Side-chain edits in a minibinder against a Pseudomonas thioesterase domain-containing protein

The target is a thioesterase domain-containing protein from Pseudomonas.

Target sequence: MSNHDPAPIKAIRYADYRFEVPFLDHLDVLVEVHPETPTLVVDLQRHHLNGGGQAHGGLMMTLLDMAMAAATRPLCKEPGFYVTVEMKSNFLRPGGGTGGRLRARGTLRHASRTLAFCDGELLDHDGRLIATASGTFKFVPRAMGADAPASAASGESHR

Starting binder sequence: SKKDKKSKKDKEEEKDKELRELIEELSKVNYMLANGDDLSEEEQKKLYKKRNEIIEKLYKLLQ

All structures and binding effects described here are computed, and only experiments could confirm them.

The first mutant of the 63-residue starting binder is S27K/D37Q. S27, in the first helix, hydrogen-bonds to target D16, while D37, in the loop between the helices, lies near the like charge of target D147. Under S27K/D37Q, the predicted interface becomes stronger. The pose shifts, K27 forms a salt bridge with target D16, and Q37 has no steady partner. The new charge pair and the relief of repulsion may both help, but their effects are not separated. This mutant becomes the template, the design on which further edits are made.

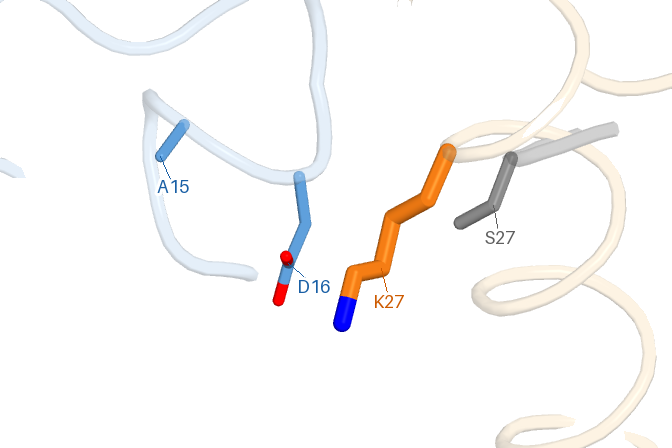
S27K beside target A15 and D16, with the old side chain in gray, the new one in orange and target residues in blue. Here and below, any dashes link polar atoms that lie close in one sampled model; the text counts only contacts that most of the models share.

L33I changes a first-helix residue that has no steady target contact in the template. The variant is predicted to bind about as well. The pose shifts and I33 only grazes target R159, so exchanging these similar hydrophobic side chains seems to add little. The template keeps L33.

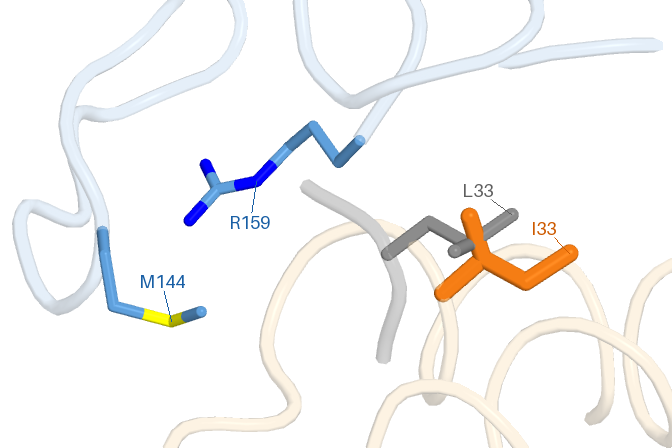
L33I with target M144 and R159.

E41R/I55R places two arginines in the second helix, where E41 makes no steady contact and I55 rests against target Y17. When introduced into the template, the pair impairs predicted binding. The mutant cannot be placed on the target with confidence. A long, charged side chain may suit the spot beside target Y17 poorly, but either edit could be responsible, and neither is kept.

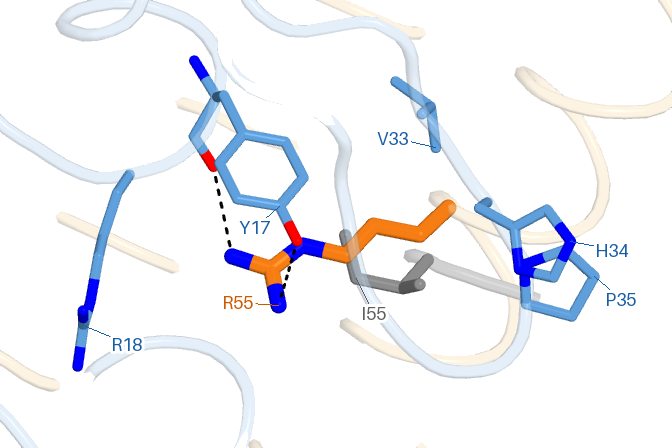
I55R with target Y17, R18, V33, H34 and P35.

E41Q alone removes the charge from that same non-contacting glutamate. The resulting binder is predicted to be about as tight as the template. Q41 also finds no steady partner, which suggests that the negative charge matters little here. E41 stays.

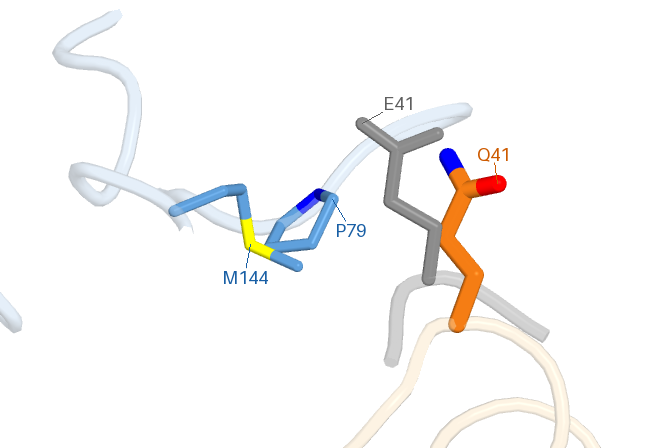
E41Q with target P79 and M144.

L58K replaces a second-helix leucine in light contact with target I12 and V33. The edit makes the modelled binder far less sticky toward the target. No reliable binding arrangement emerges. Lysine may bring a charge into a hydrophobic patch or disturb the packing of the binder's own helices, so even a lightly touching residue can matter. L58 is retained.

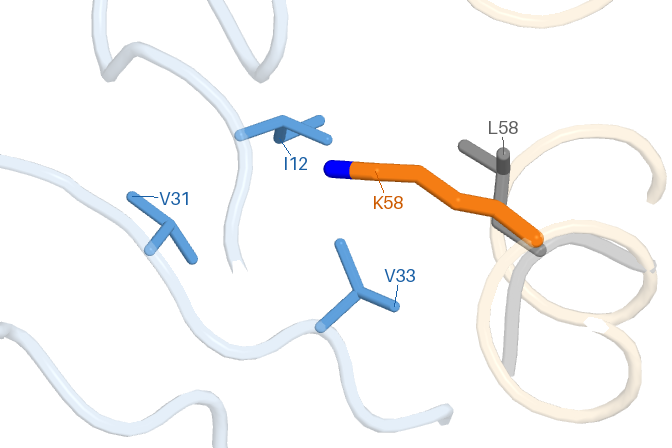
L58K, laid onto the template's pose, with target I12, V31 and V33.

N35Y alters an asparagine at the end of the first helix that has no steady target contact. Under N35Y, the computed interface becomes much stronger. In a shifted pose, Y35 lies against target F19 and its backbone hydrogen-bonds to target R142. Binder A34, L39 and Q44 gain contacts with target F19, P79 and E78, respectively, although binder N30 loses a hydrogen bond to the target R18 backbone. The ring probably supplies a broad surface that helps seat this end of the binder. This mutant becomes the template.

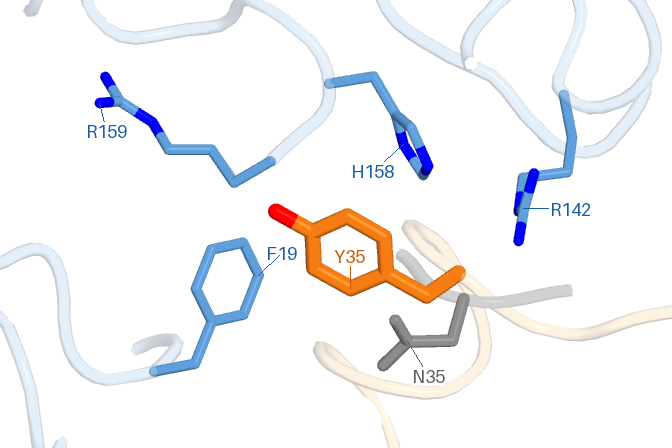
N35Y with target F19, R142, H158 and R159, the old binder laid onto the new pose.

Y35I/I55S changes both that tyrosine, with its contacts to target F19 and R142, and I55, which now sits against target V33. The variant is predicted to bind far worse. I35 only brushes target R142, and S55 only brushes target V33, H34 and P35. Binder L62 loses target I12, while first-helix residues pick up other contacts. Both smaller side chains probably leave surface uncovered, though the loss cannot be divided between them. Neither edit is kept.

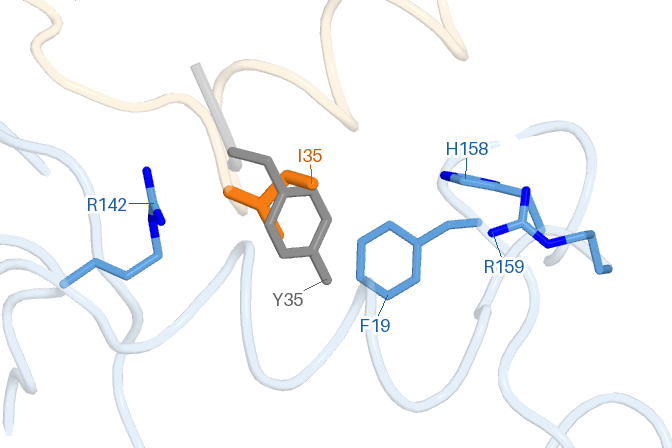
Y35I with target F19, R142, H158 and R159.

E56Y replaces a second-helix glutamate that lies against target P35. In the model, it impairs binding. Y56 makes only slight contact with that proline, binder Y48 loses target R73 and P74, and binder Y59 loses target I9. The ring may change how the second helix settles along the target. E56 stays.

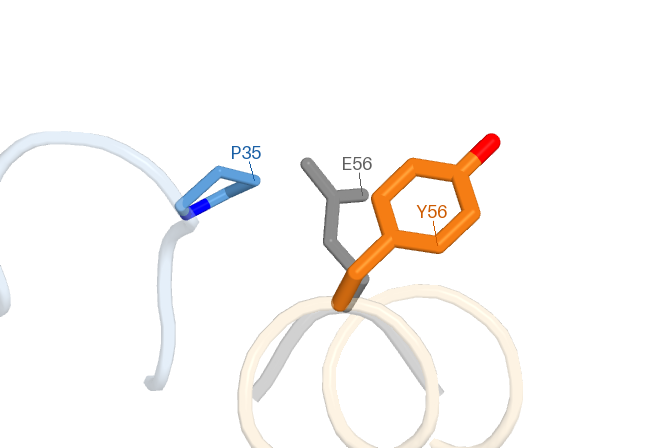
E56Y with target P35.

K27M exchanges the lysine that lies against target D16 and forms a salt bridge with it. The resulting binder is predicted to be looser than the template. M27 still contacts target D16 but cannot pair with its charge, and binder Y48 loses target R73. Because methionine is of similar length, the comparison suggests that the positive charge is useful. K27 is retained.

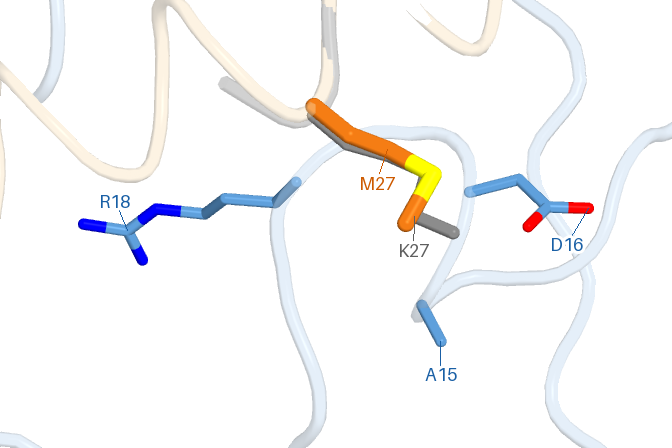
K27M with target A15, D16 and R18.

Q44A shortens a second-helix glutamine that rests on target K77 and E78. It leaves the binder about as sticky in the prediction. A44 keeps only faint contact with those residues, and binder Y48 trades target P74 for C76. Glutamine apparently contributes little here, and the template is unchanged.

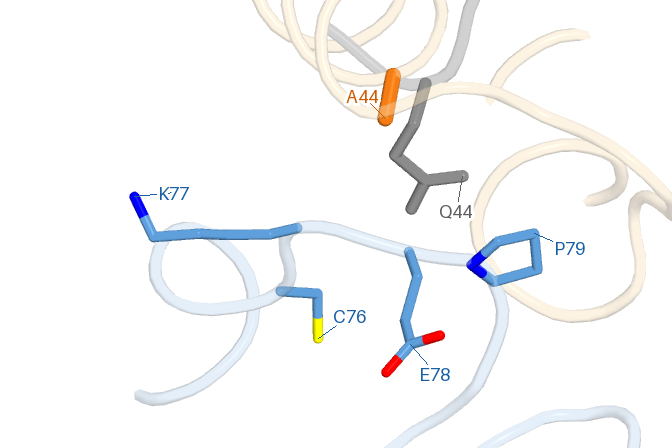
Q44A with target C76, K77, E78 and P79.

L33W enlarges a leucine that, in the current template, lightly touches target P79 and G80. Under L33W, the predicted interface is about as strong as before. W33 spreads over target K77, E78 and P79, and the binder A34 backbone gains a hydrogen bond to target R142. However, binder Y35, L39 and Q44 lose target F19, P79 and E78, respectively, and binder R51 approaches the like charge of target R73. Gains and losses appear to cancel, and L33 stays.

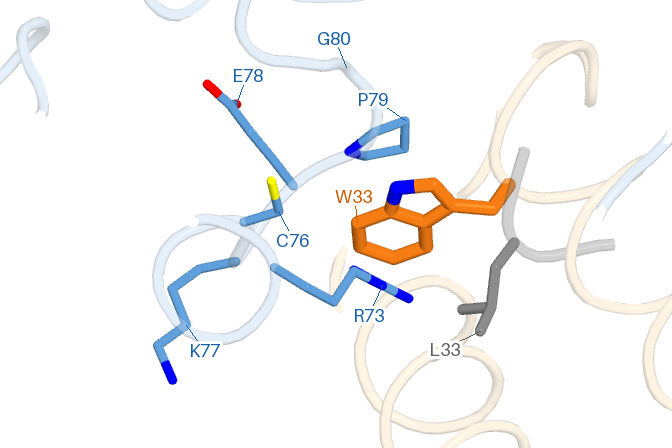
L33W with target R73, C76, K77, E78, P79 and G80.

L62I/Q63E changes the binder's C-terminus. L62 sits against target I9, K10 and I12 and shares a backbone hydrogen bond with K10, while Q63 grazes target I9. The variant is expected to bind far worse. Its position on the target becomes uncertain. Isoleucine branches closer to the backbone and may fit poorly, but the added charge could also contribute. Both edits are discarded.

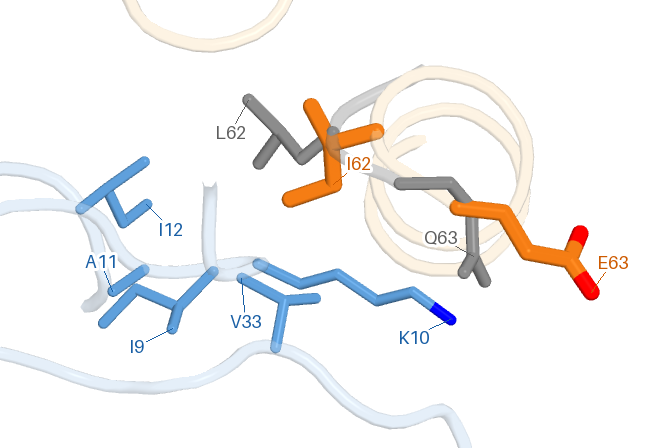
L62I/Q63E with target I9, K10, A11, I12 and V33.

L62Q changes that leucine alone, putting a polar amide beside target I9, K10 and I12. It severely impairs predicted binding. Q62 contacts target I9 and K10 and hydrogen-bonds to the K10 backbone, but no longer reaches I12. The pose shifts, and although binder Y35 gains target A152, binder L39 loses target P79 and binder Y48 loses target R73 and P74. Leucine's hydrophobic fit probably anchors this end, and it is retained.

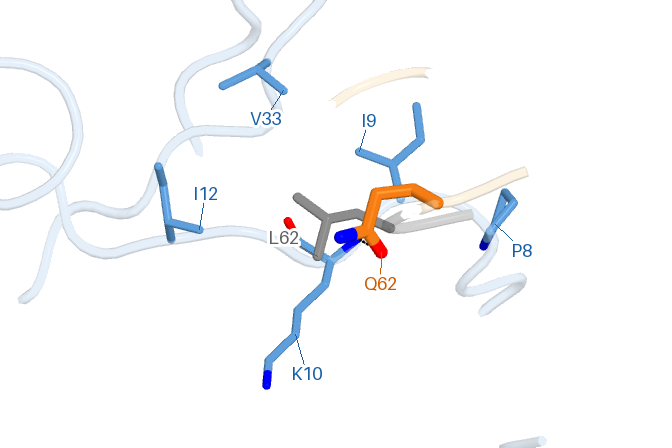
L62Q with target P8, I9, K10, I12 and V33.

L33I/I55H replaces L33, which grazes target P79 and G80, and I55, which rests on target V33. The resulting binder is computed to be looser than the template. I33 has no steady contact, while H55 lies against target Y17 and hydrogen-bonds to its backbone. In the shifted pose, binder N30 regains its bond to target R18, but binder A34 and Y35 lose target F19 and binder L39 loses target P79. Histidine is the likelier cause, although L33I was neutral only on an earlier template. Neither edit is kept.

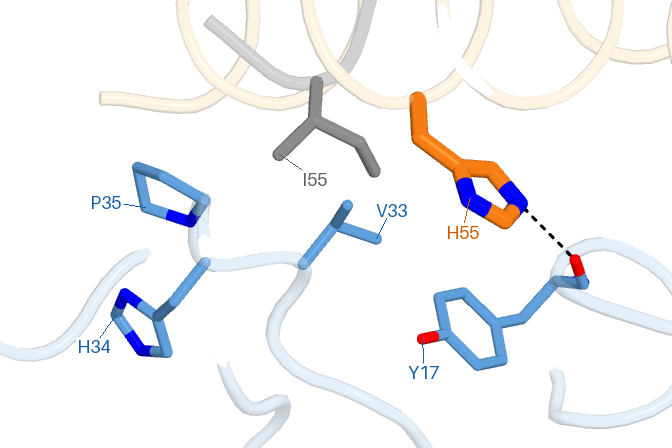
I55H with target Y17, V33, H34 and P35.

E56L puts an aliphatic side chain in place of the glutamate against target P35. It renders the modelled binder less sticky. As with tyrosine, contact with the proline fades and binder Y48 loses target R73 and P74. Added hydrophobicity does not seem to help here, though the contacts do not explain the preference for glutamate. E56 stays.

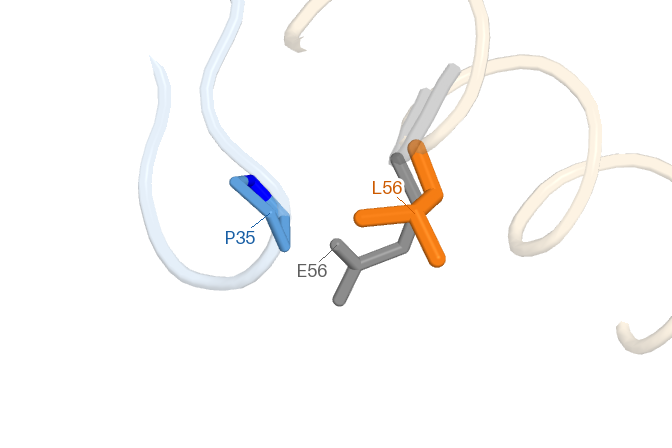
E56L with target P35.

Q44F introduces an aromatic ring where glutamine lies against target K77 and E78. Under Q44F, the predicted interface becomes stronger. F44 covers target C76, K77, E78 and P79, and binder Y35 gains target F81 and D147. Since alanine made little difference here, the benefit probably comes from the ring covering more of this target loop. This mutant becomes the template.

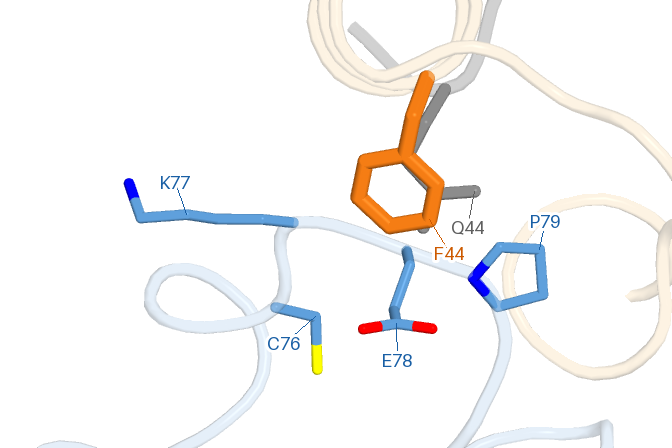
Q44F with target C76, K77, E78 and P79.

E41D shortens the glutamate that now grazes target K77. The variant is predicted to bind about as well. D41 has no steady contact, binder Y35 loses target D147, and binder L62 loses target I9. As with E41Q, the result suggests a peripheral position. The template keeps E41.

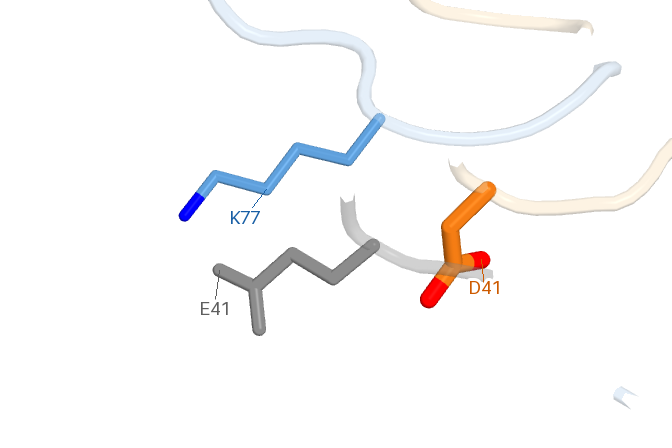
E41D with target K77.

K28L replaces a first-helix lysine that makes no steady target contact. It has essentially no effect on predicted binding. L28 likewise finds no partner, and binder Y35 loses target D147. A hydrophobic side chain presumably gains nothing without a surface to cover, and K28 stays.

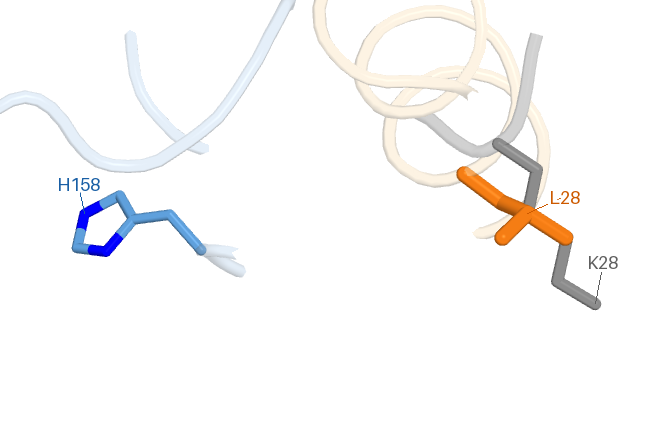
K28L with target H158.

N30E/Y48Q edits both helices. N30 hydrogen-bonds to the target Y17 backbone and lies against target R18, while Y48 rests on target R73 and P74. The resulting binder is predicted to be about as tight as the template. E30 forms salt bridges with target R18 and R73, and Q48 hydrogen-bonds to the target C76 backbone. Meanwhile, binder K27 loses its salt bridge, binder Y35 and I55 lose target D147 and H34, respectively, and binder R51 nears the like charge of target R73. These changes may offset one another, and neither edit is kept.

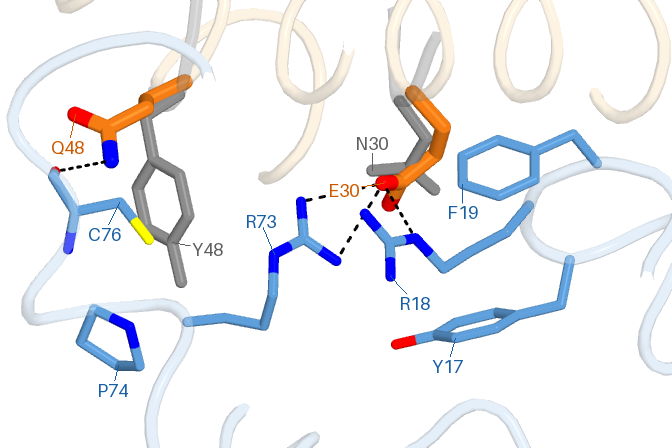
N30E/Y48Q with target Y17, R18, F19, R73, P74 and C76.

The best design overall is S27K/N35Y/D37Q/Q44F. It is predicted to bind far better than the starting binder, with a confidently modelled interface.

Final binder sequence: SKKDKKSKKDKEEEKDKELRELIEELKKVNYMLAYGQDLSEEEFKKLYKKRNEIIEKLYKLLQ

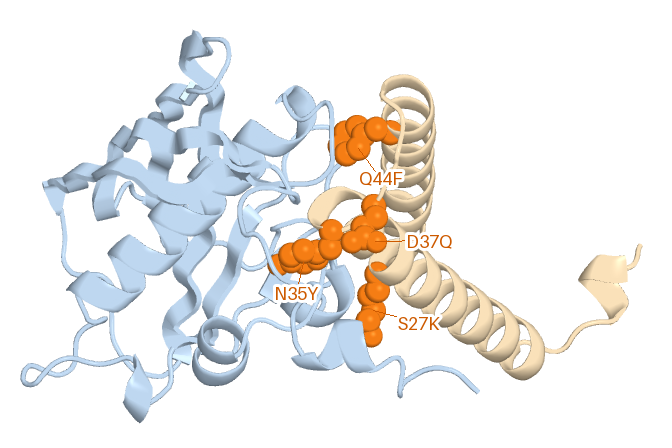
The final complex, with the target in pale blue, the binder in pale orange and side chains that differ from the start as orange spheres.

Against this target, the predictions favor aromatic side chains at two binder positions: tyrosine at 35, against target F19, F81, R142 and D147 to P149, and phenylalanine at 44, over target C76 to P79. They also favor a positive charge at binder 27, opposite target D16, and leucines at binder 58 and 62, near the hydrophobic surface around target I12. Glutamate is preferred at binder 56, beside target P35. Isoleucine at binder 55 and glutamine at 37 are reasonable choices, although neither position was changed alone. Binder I23, L26, N30 and R51 along target D16 to R18, A34 on target F19, L39 on target P79, Y48 on target R73 and P74, and Y59 on target I9 and V33 to P35 complete the modelled interface.

The predictions argue against lysine at binder 58, glutamine at 62, methionine at 27, and tyrosine or leucine at 56. Single edits at binder 28, 33 and 41 bring no expected gain, and new hydrogen bonds or salt bridges are not favored when they come at the expense of contacts already in place.